Designing a small protein against an SH3b domain

A surface that mixes aromatic rings, charged side chains and the edge of a β-strand poses an awkward chemical problem. A binder has to cover the rings and pair with the backbone, while compensating any polar group that it takes out of water. The site here was of that kind, and belonged to an SH3b domain-containing protein.

Target sequence: MKKLAIDMADIEVRKNLIHNTESGWYPTVNEDGENVLVMLDKGKGMDVRTEQSNGWIRVDSYDEDGYFEGDSFDGRWNK

Starting binder, a 91-residue minibinder: MSEMERLAERIVRALGDRLMSRLDEEPIMRFIESIRIIGEPLDDEVIRIRVMVRLKRIPGLSDEMADRTERRVGDLAADLLEEINEELRRQ

Folding the sequences together gives this model.
């Protein structure tokens, strides 16, 4: 799958991605070498899922206009 | 209260204290009305931490600065959760 080379810090870039890319799951790698999965729902928004180096799963959510909606962190704690 | 619920509460308290301490050093603190942190056990191994930022209603606060503020809080939370997790593993 084609690597996304898009600066997710820019709201307009996120908005263009959401409206101009087919719905789907797009794996990439961030600048820290962590696996990222961009889960696009064309015209509706996207979730950006990061497998952090410490084993935690972070999800950043964005609405149809590219505005950040929030994040969450799923982590295993001392089982 | 279950063991995992007590652990989640402990993590949320630690994150909140550390996050506020770190944000006192950040220029973006002036844009923040409140931060809500919710910890929820998903099962007997995994806890979900959600961090929600409410921004002050400031005339002229740009969409870019609002976005930067919220994402910076999330990034700080990520770093602090790593620190908290490492400290808990050593106990």
């Amino acid at each position: 799958m084609k690597k996304l080379a898009i600066d997710m810090a820019d709201i307009e870039v996120r908005k263009n991605l959401i409206h101009n890319t087919e719905s789907g799951w797009y794996p990439t790698v961030n600048e820290d070498g962590e696996n990222v999965l961009v889960m696009l729902d064309k015209g509706k928004g996207m979730d950006v899922r990061t497998e952090q180096s410490n084993g935690w799963i972070r999800v950043d959510s964005y609405d149809e206009d590219g505005y950040f909606e929030g994040d969450s962190f799923d982590g295993r704690w001392n089982k | 209260m279950s063991e995992m619920e007590r652990l989640a509460e402990r993590i949320v308290r630690a994150l909140g204290d550390r996050l506020m301490s770190r944000l006192d050093e950040e220029p973006i603190m002036r844009f923040i009305e409140s931060i809500r942190i919710i910890g929820e056990p998903l099962d007997d191994e995994v806890i979900r931490i959600r961090v929600m930022v409410r921004l002050k209603r400031i005339p002229g606060l740009s969409d870019e600065m609002a976005d930067r503020t919220e994402r910076r809080v999330g990034d700080l939370a990520a770093d602090l959760l790593e620190e908290i997790n490492e400290e808990l593993r050593r106990q």

All structures and binding outcomes were computed, with no experimental measurement behind them.

In the starting model, the binder's second strand paired with the target backbone at Phe73 and Gly75. Its third helix ran from the target's Ile11 and Arg14, past Phe68 and Phe73, to Trp56 and Trp77. Each variant was compared with the parent sequence, meaning the best design at that point.

D67E in the binder gave predicted binding about equal to that of the parent sequence. Asp67, in the third helix, had packed against target Ile11 and formed a salt bridge with Arg14. The longer glutamate kept the bridge and leaned on target Phe68 instead, while binder Arg71 picked up target Tyr62. Either acid apparently served, and the aspartate stayed.

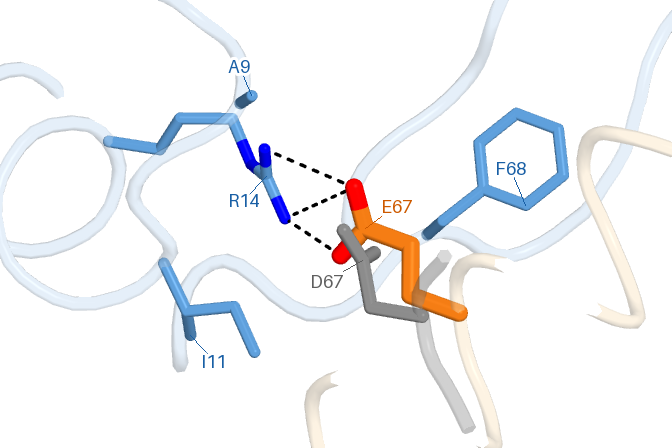
D67E with target Ala9, Ile11, Arg14 and Phe68; in the close-ups the old side chain is gray, the new one orange and the target's residues blue. Only one of the repeated predictions is pictured each time, with dashes for its possible hydrogen bonds; the description keeps to bonds found in a majority of the models.

With E70L in place, the binder was predicted to hold the target much as before. Glu70, a turn further along the helix, rested against target Phe68, and leucine did the same. A glutamate's methylene groups can themselves cover part of a ring, which may be why a fully nonpolar replacement added nothing. It was not kept.

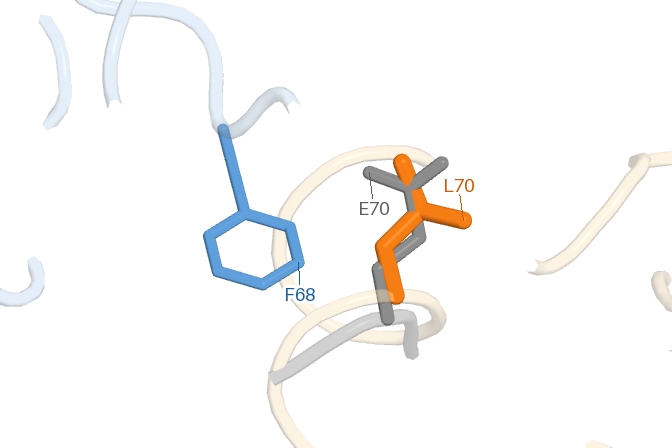
E70L beside target Phe68.

For L81N, predicted affinity fell sharply. Leu81 reached from the third helix into the target's aromatic cluster of Trp56, Phe73 and Trp77, and with asparagine there the complex could not be modelled with confidence. The two side chains are not far apart in size, so the likely trouble was polarity: an amide buried among rings gives up its water and gets little back. Leucine stayed.

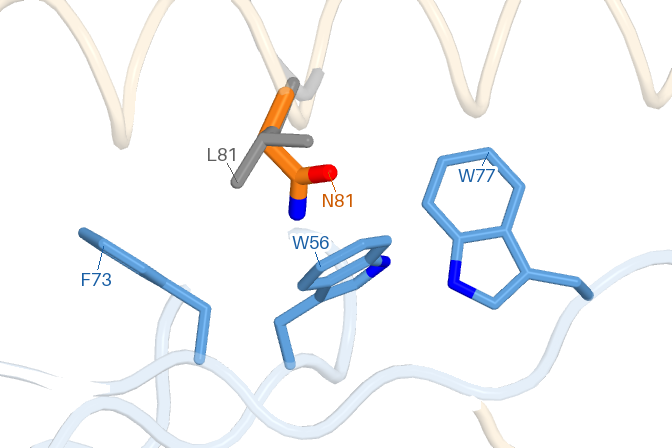
L81N laid onto the parent's pose, with target Trp56, Phe73 and Trp77.

E82K left computed binding essentially level with the parent's. Glu82 lay against Asn54 in a target loop, and lysine preserved that contact. Tolerance of a charge reversal right next to Leu81 suggested that this position faced partly into solvent. The parent was retained.

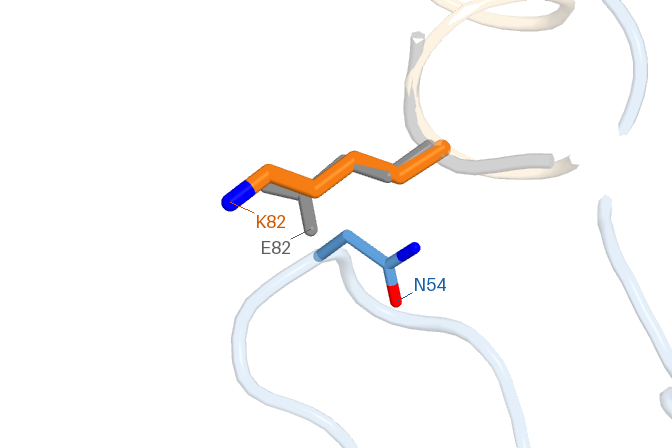
E82K next to target Asn54.

Once G74Y was introduced, the binder was expected to bind far more loosely. Gly74, in the third helix, only grazed target Arg58, Asp71 and Phe73, whereas tyrosine pressed against target Phe68, Gly70 and Asp71. The sparse contacts of a glycine can look like an invitation to fill space, but here the missing side chain probably let the helix lie close to the target. The mutation was discarded.

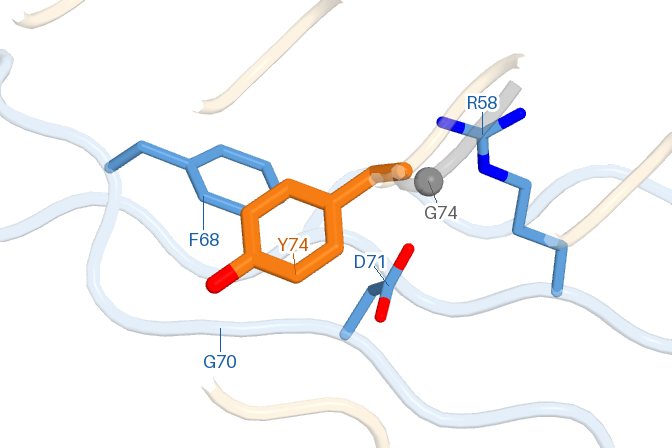
G74Y with target Arg58, Phe68, Gly70 and Asp71.

The affinity predicted for D44L was down by a wide margin. Asp44, in the loop before the binder's second strand, made only glancing contact with target Lys79, yet the leucine variant yielded no reliable model of the complex. The contacts did not explain this. Aspartates often stabilize turns, so this one may have helped position the strand, and it remained in the sequence.

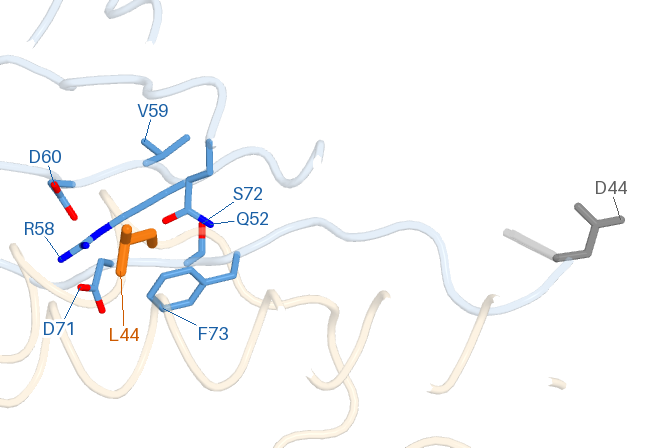
D44L laid onto the parent's pose, with target residues including Gln52, Arg58, Asp60 and Phe73.

I49E, set against the parent, produced much weaker predicted binding. Ile49, in the second strand, was hydrogen-bonded backbone to backbone with target Phe73; the glutamate variant could not be placed confidently on the target. Glutamate has the same backbone groups, so the side chain was presumably responsible. It favors strands less than isoleucine does, and its charge would be costly to bury. This mutation was dropped too.

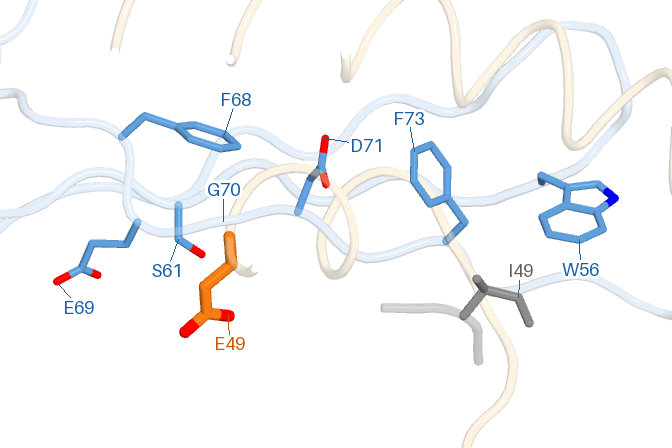
I49E laid onto the parent's pose, with target residues including Trp56, Phe68, Asp71 and Phe73.

Carrying V46G, the binder was modelled as binding about as well as before. Val46, earlier in the same strand, had packed against target Asp74, and glycine merely brushed Gly75 and Arg76. Binder Leu42 took over the contact with Asp74, which may have compensated, and the salt bridge from binder Glu45 to target Arg76 disappeared without evident cost. With no gain, valine was kept.

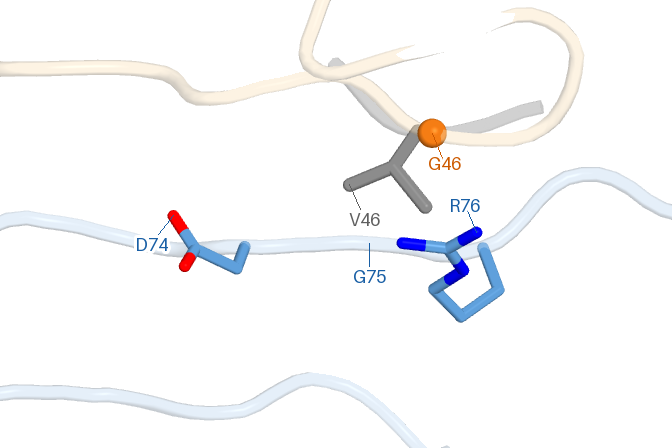
V46G with target Asp74, Gly75 and Arg76.

For N85I, predicted affinity went up. Asn85, a helical turn beyond Leu81, lay against target Trp56 and Trp77, and isoleucine packed against the same rings. The partners were unchanged, but a branched hydrocarbon probably suited the indole faces better than an amide, mirroring the result at position 81. The surroundings also adjusted. Binder Arg89 gained a hydrogen bond to the backbone of target Arg76 and settled against Trp77, while binder Ile11 and Ile47 lost contact with that tryptophan and Val46 left target Asp74. The N85I variant became the parent sequence.

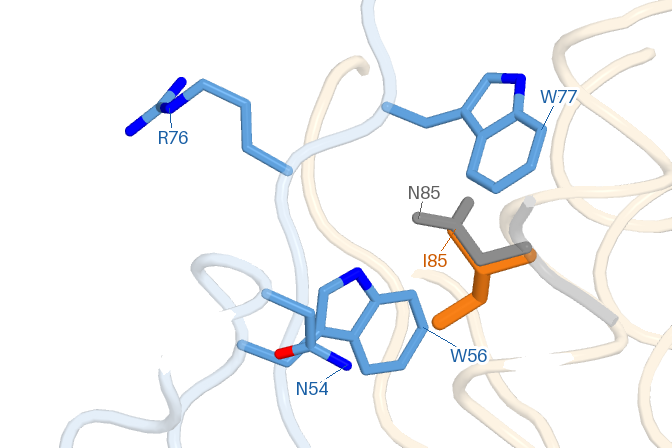
N85I with target Asn54, Trp56, Arg76 and Trp77.

E45Y produced predicted binding equivalent to that of this new parent. Glu45, in the loop entering the binder's second strand, formed a salt bridge with target Arg76 and a main-chain hydrogen bond with Trp77. Tyrosine packed against the arginine instead and kept the main-chain bond. The exchange seemed an even one, and was not carried forward.

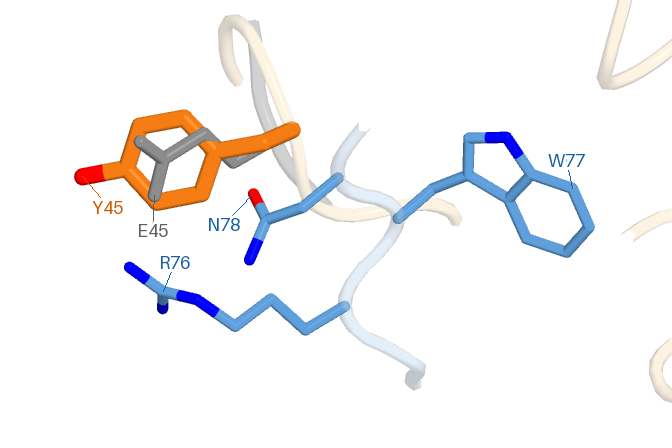
E45Y with target Arg76, Trp77 and Asn78.

With E45Q, the binder was again expected to bind as the parent did. Glutamine replaced the salt bridge to target Arg76 with a hydrogen bond, and the backbone link to Trp77 survived. Together with the tyrosine variant, this implied that the charge at position 45 mattered little, as is common for ion pairs near solvent. Glutamate stayed.

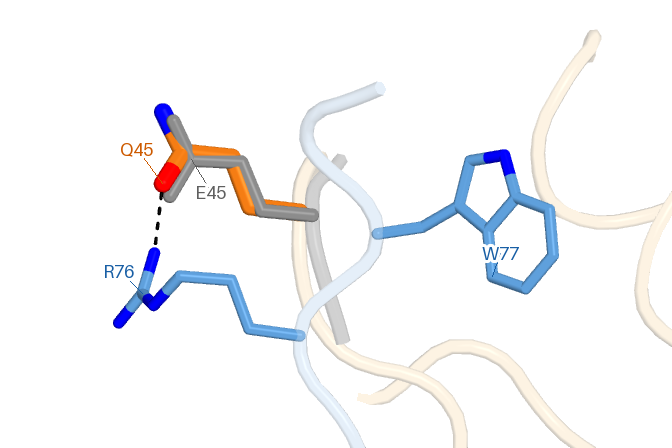
E45Q with target Arg76 and Trp77.

A78Y brought predicted affinity down. Ala78, a turn from Gly74 on the third helix, sat against target Phe73. Tyrosine kept that contact, added packing against target Gln52 and Arg58, and made hydrogen bonds to Glu34 and, through a backbone group, to Gln52. Meanwhile binder Glu82 came away from target Asn54. Despite the new interactions, the ring may have disturbed the seating of the helix, as suspected at position 74. Alanine was retained.

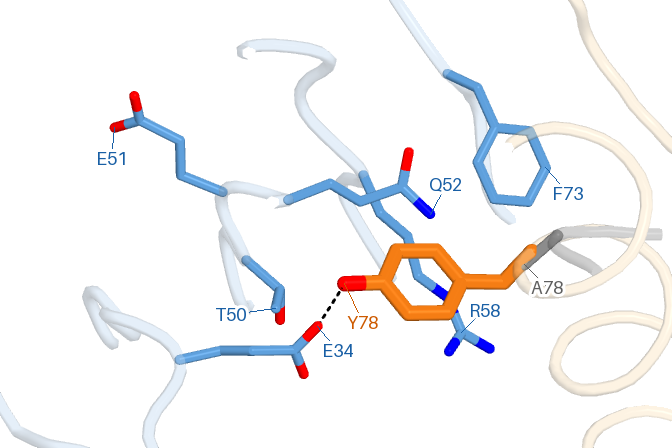
A78Y with target residues including Glu34, Gln52, Arg58 and Phe73.

D67Q, compared with the parent, gave looser predicted binding. Glutamine kept the aspartate's contact with target Ile11, also packed against Tyr67 and Phe68, and hydrogen-bonded to Arg14 and the Phe68 backbone. Elsewhere, binder Glu82 gained a hydrogen bond to target Ser53. What had gone was the salt bridge to Arg14. Since the similarly shaped glutamate had been tolerated, albeit before N85I, charge seemed to matter for a modest polar side chain here. The variant was set aside.

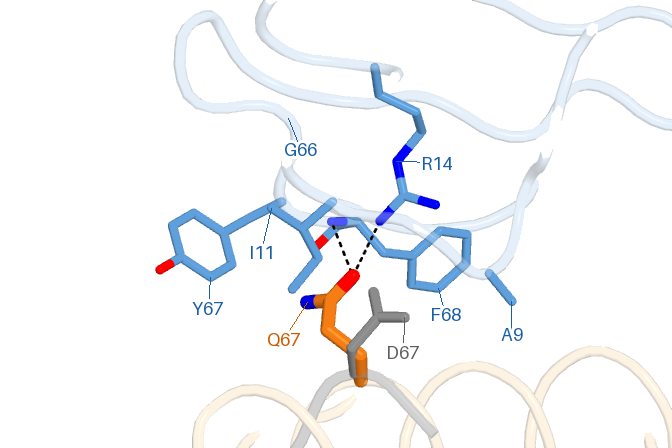
D67Q with target residues including Ile11, Arg14, Tyr67 and Phe68.

After E70M, the binder was computed to hold the target about as tightly as before. Methionine lay against target Phe68, just as glutamate and leucine had. All three offer an aliphatic stretch, which appeared to be enough for this contact, so the parent stood.

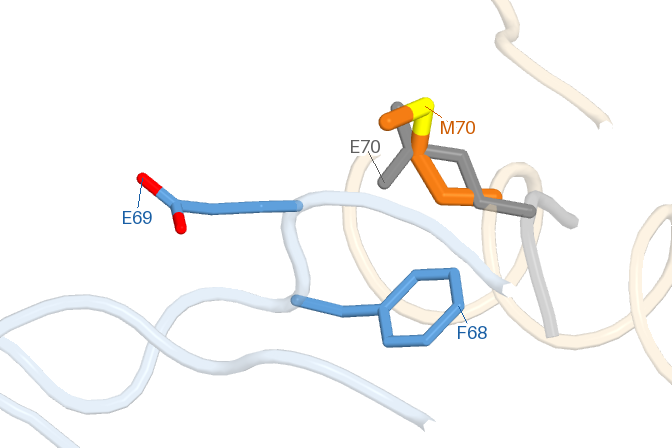
E70M with target Phe68 and Glu69.

For E3F, predicted affinity was flat. Glu3, in the binder's first helix, formed a salt bridge with target Lys79 in the parent model, and phenylalanine traded it for packing against Trp77. The two interactions may have been of similar worth, or both minor at this edge of the site. The mutation was not taken up.

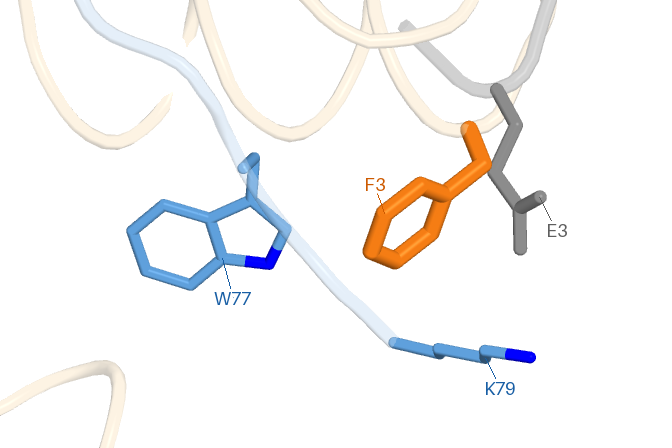
E3F with target Trp77 and Lys79.

D67W in the binder produced tighter predicted binding than the parent. The aspartate's salt bridge to target Arg14 and its contact with Ile11 gave way to an indole that packed against Met8, Ala9 and Arg14 and hydrogen-bonded to Tyr62. Binder Asp63 moved from target Tyr67 to Ile11, binder Glu64 met target Ala9, and along the strand binder Ile47 gained target Trp56 while Arg48 left Ser72. Like glutamine, tryptophan gave up the charge, but it plausibly repaid the loss with a broad nonpolar face and a ring NH able to donate a hydrogen bond. It was carried forward.

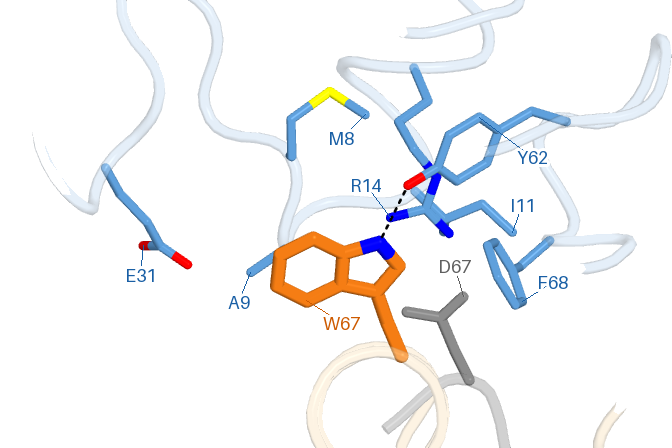
D67W with target residues including Met8, Ala9, Arg14 and Tyr62.

The best design overall was therefore D67W/N85I, whose complex was modelled with confidence and which was predicted to bind far better than the starting binder.

Final sequence: MSEMERLAERIVRALGDRLMSRLDEEPIMRFIESIRIIGEPLDDEVIRIRVMVRLKRIPGLSDEMAWRTERRVGDLAADLLEEIIEELRRQ

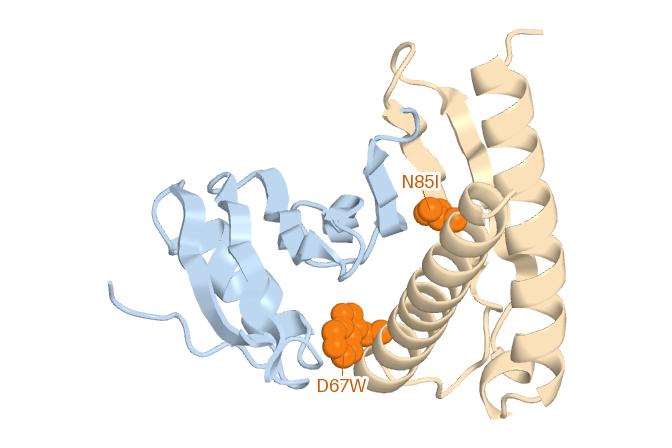
The final complex, with the target pale blue, the binder pale orange and the side chains of D67W/N85I as orange spheres.

The predictions favored a binder that met the target's Trp56, Phe73 and Trp77 with aliphatic side chains, leucine at binder position 81 and isoleucine at 85, in preference to amides. They favored a strand paired with the target backbone, with isoleucine at 49, and small residues at binder positions 74 and 78, where the helix passed close to the target. At binder position 67, facing target Arg14 and Tyr62, tryptophan did best, an acid came next and glutamine did least well. Binder positions 3, 45, 46, 70 and 82 tolerated the substitutions tried but offered no gain. The changes to avoid, by these predictions, were a polar group in the aromatic cluster, a charge at 49, a bulky ring at 74 or 78, and leucine in place of the binder's Asp44, however peripheral that residue looked.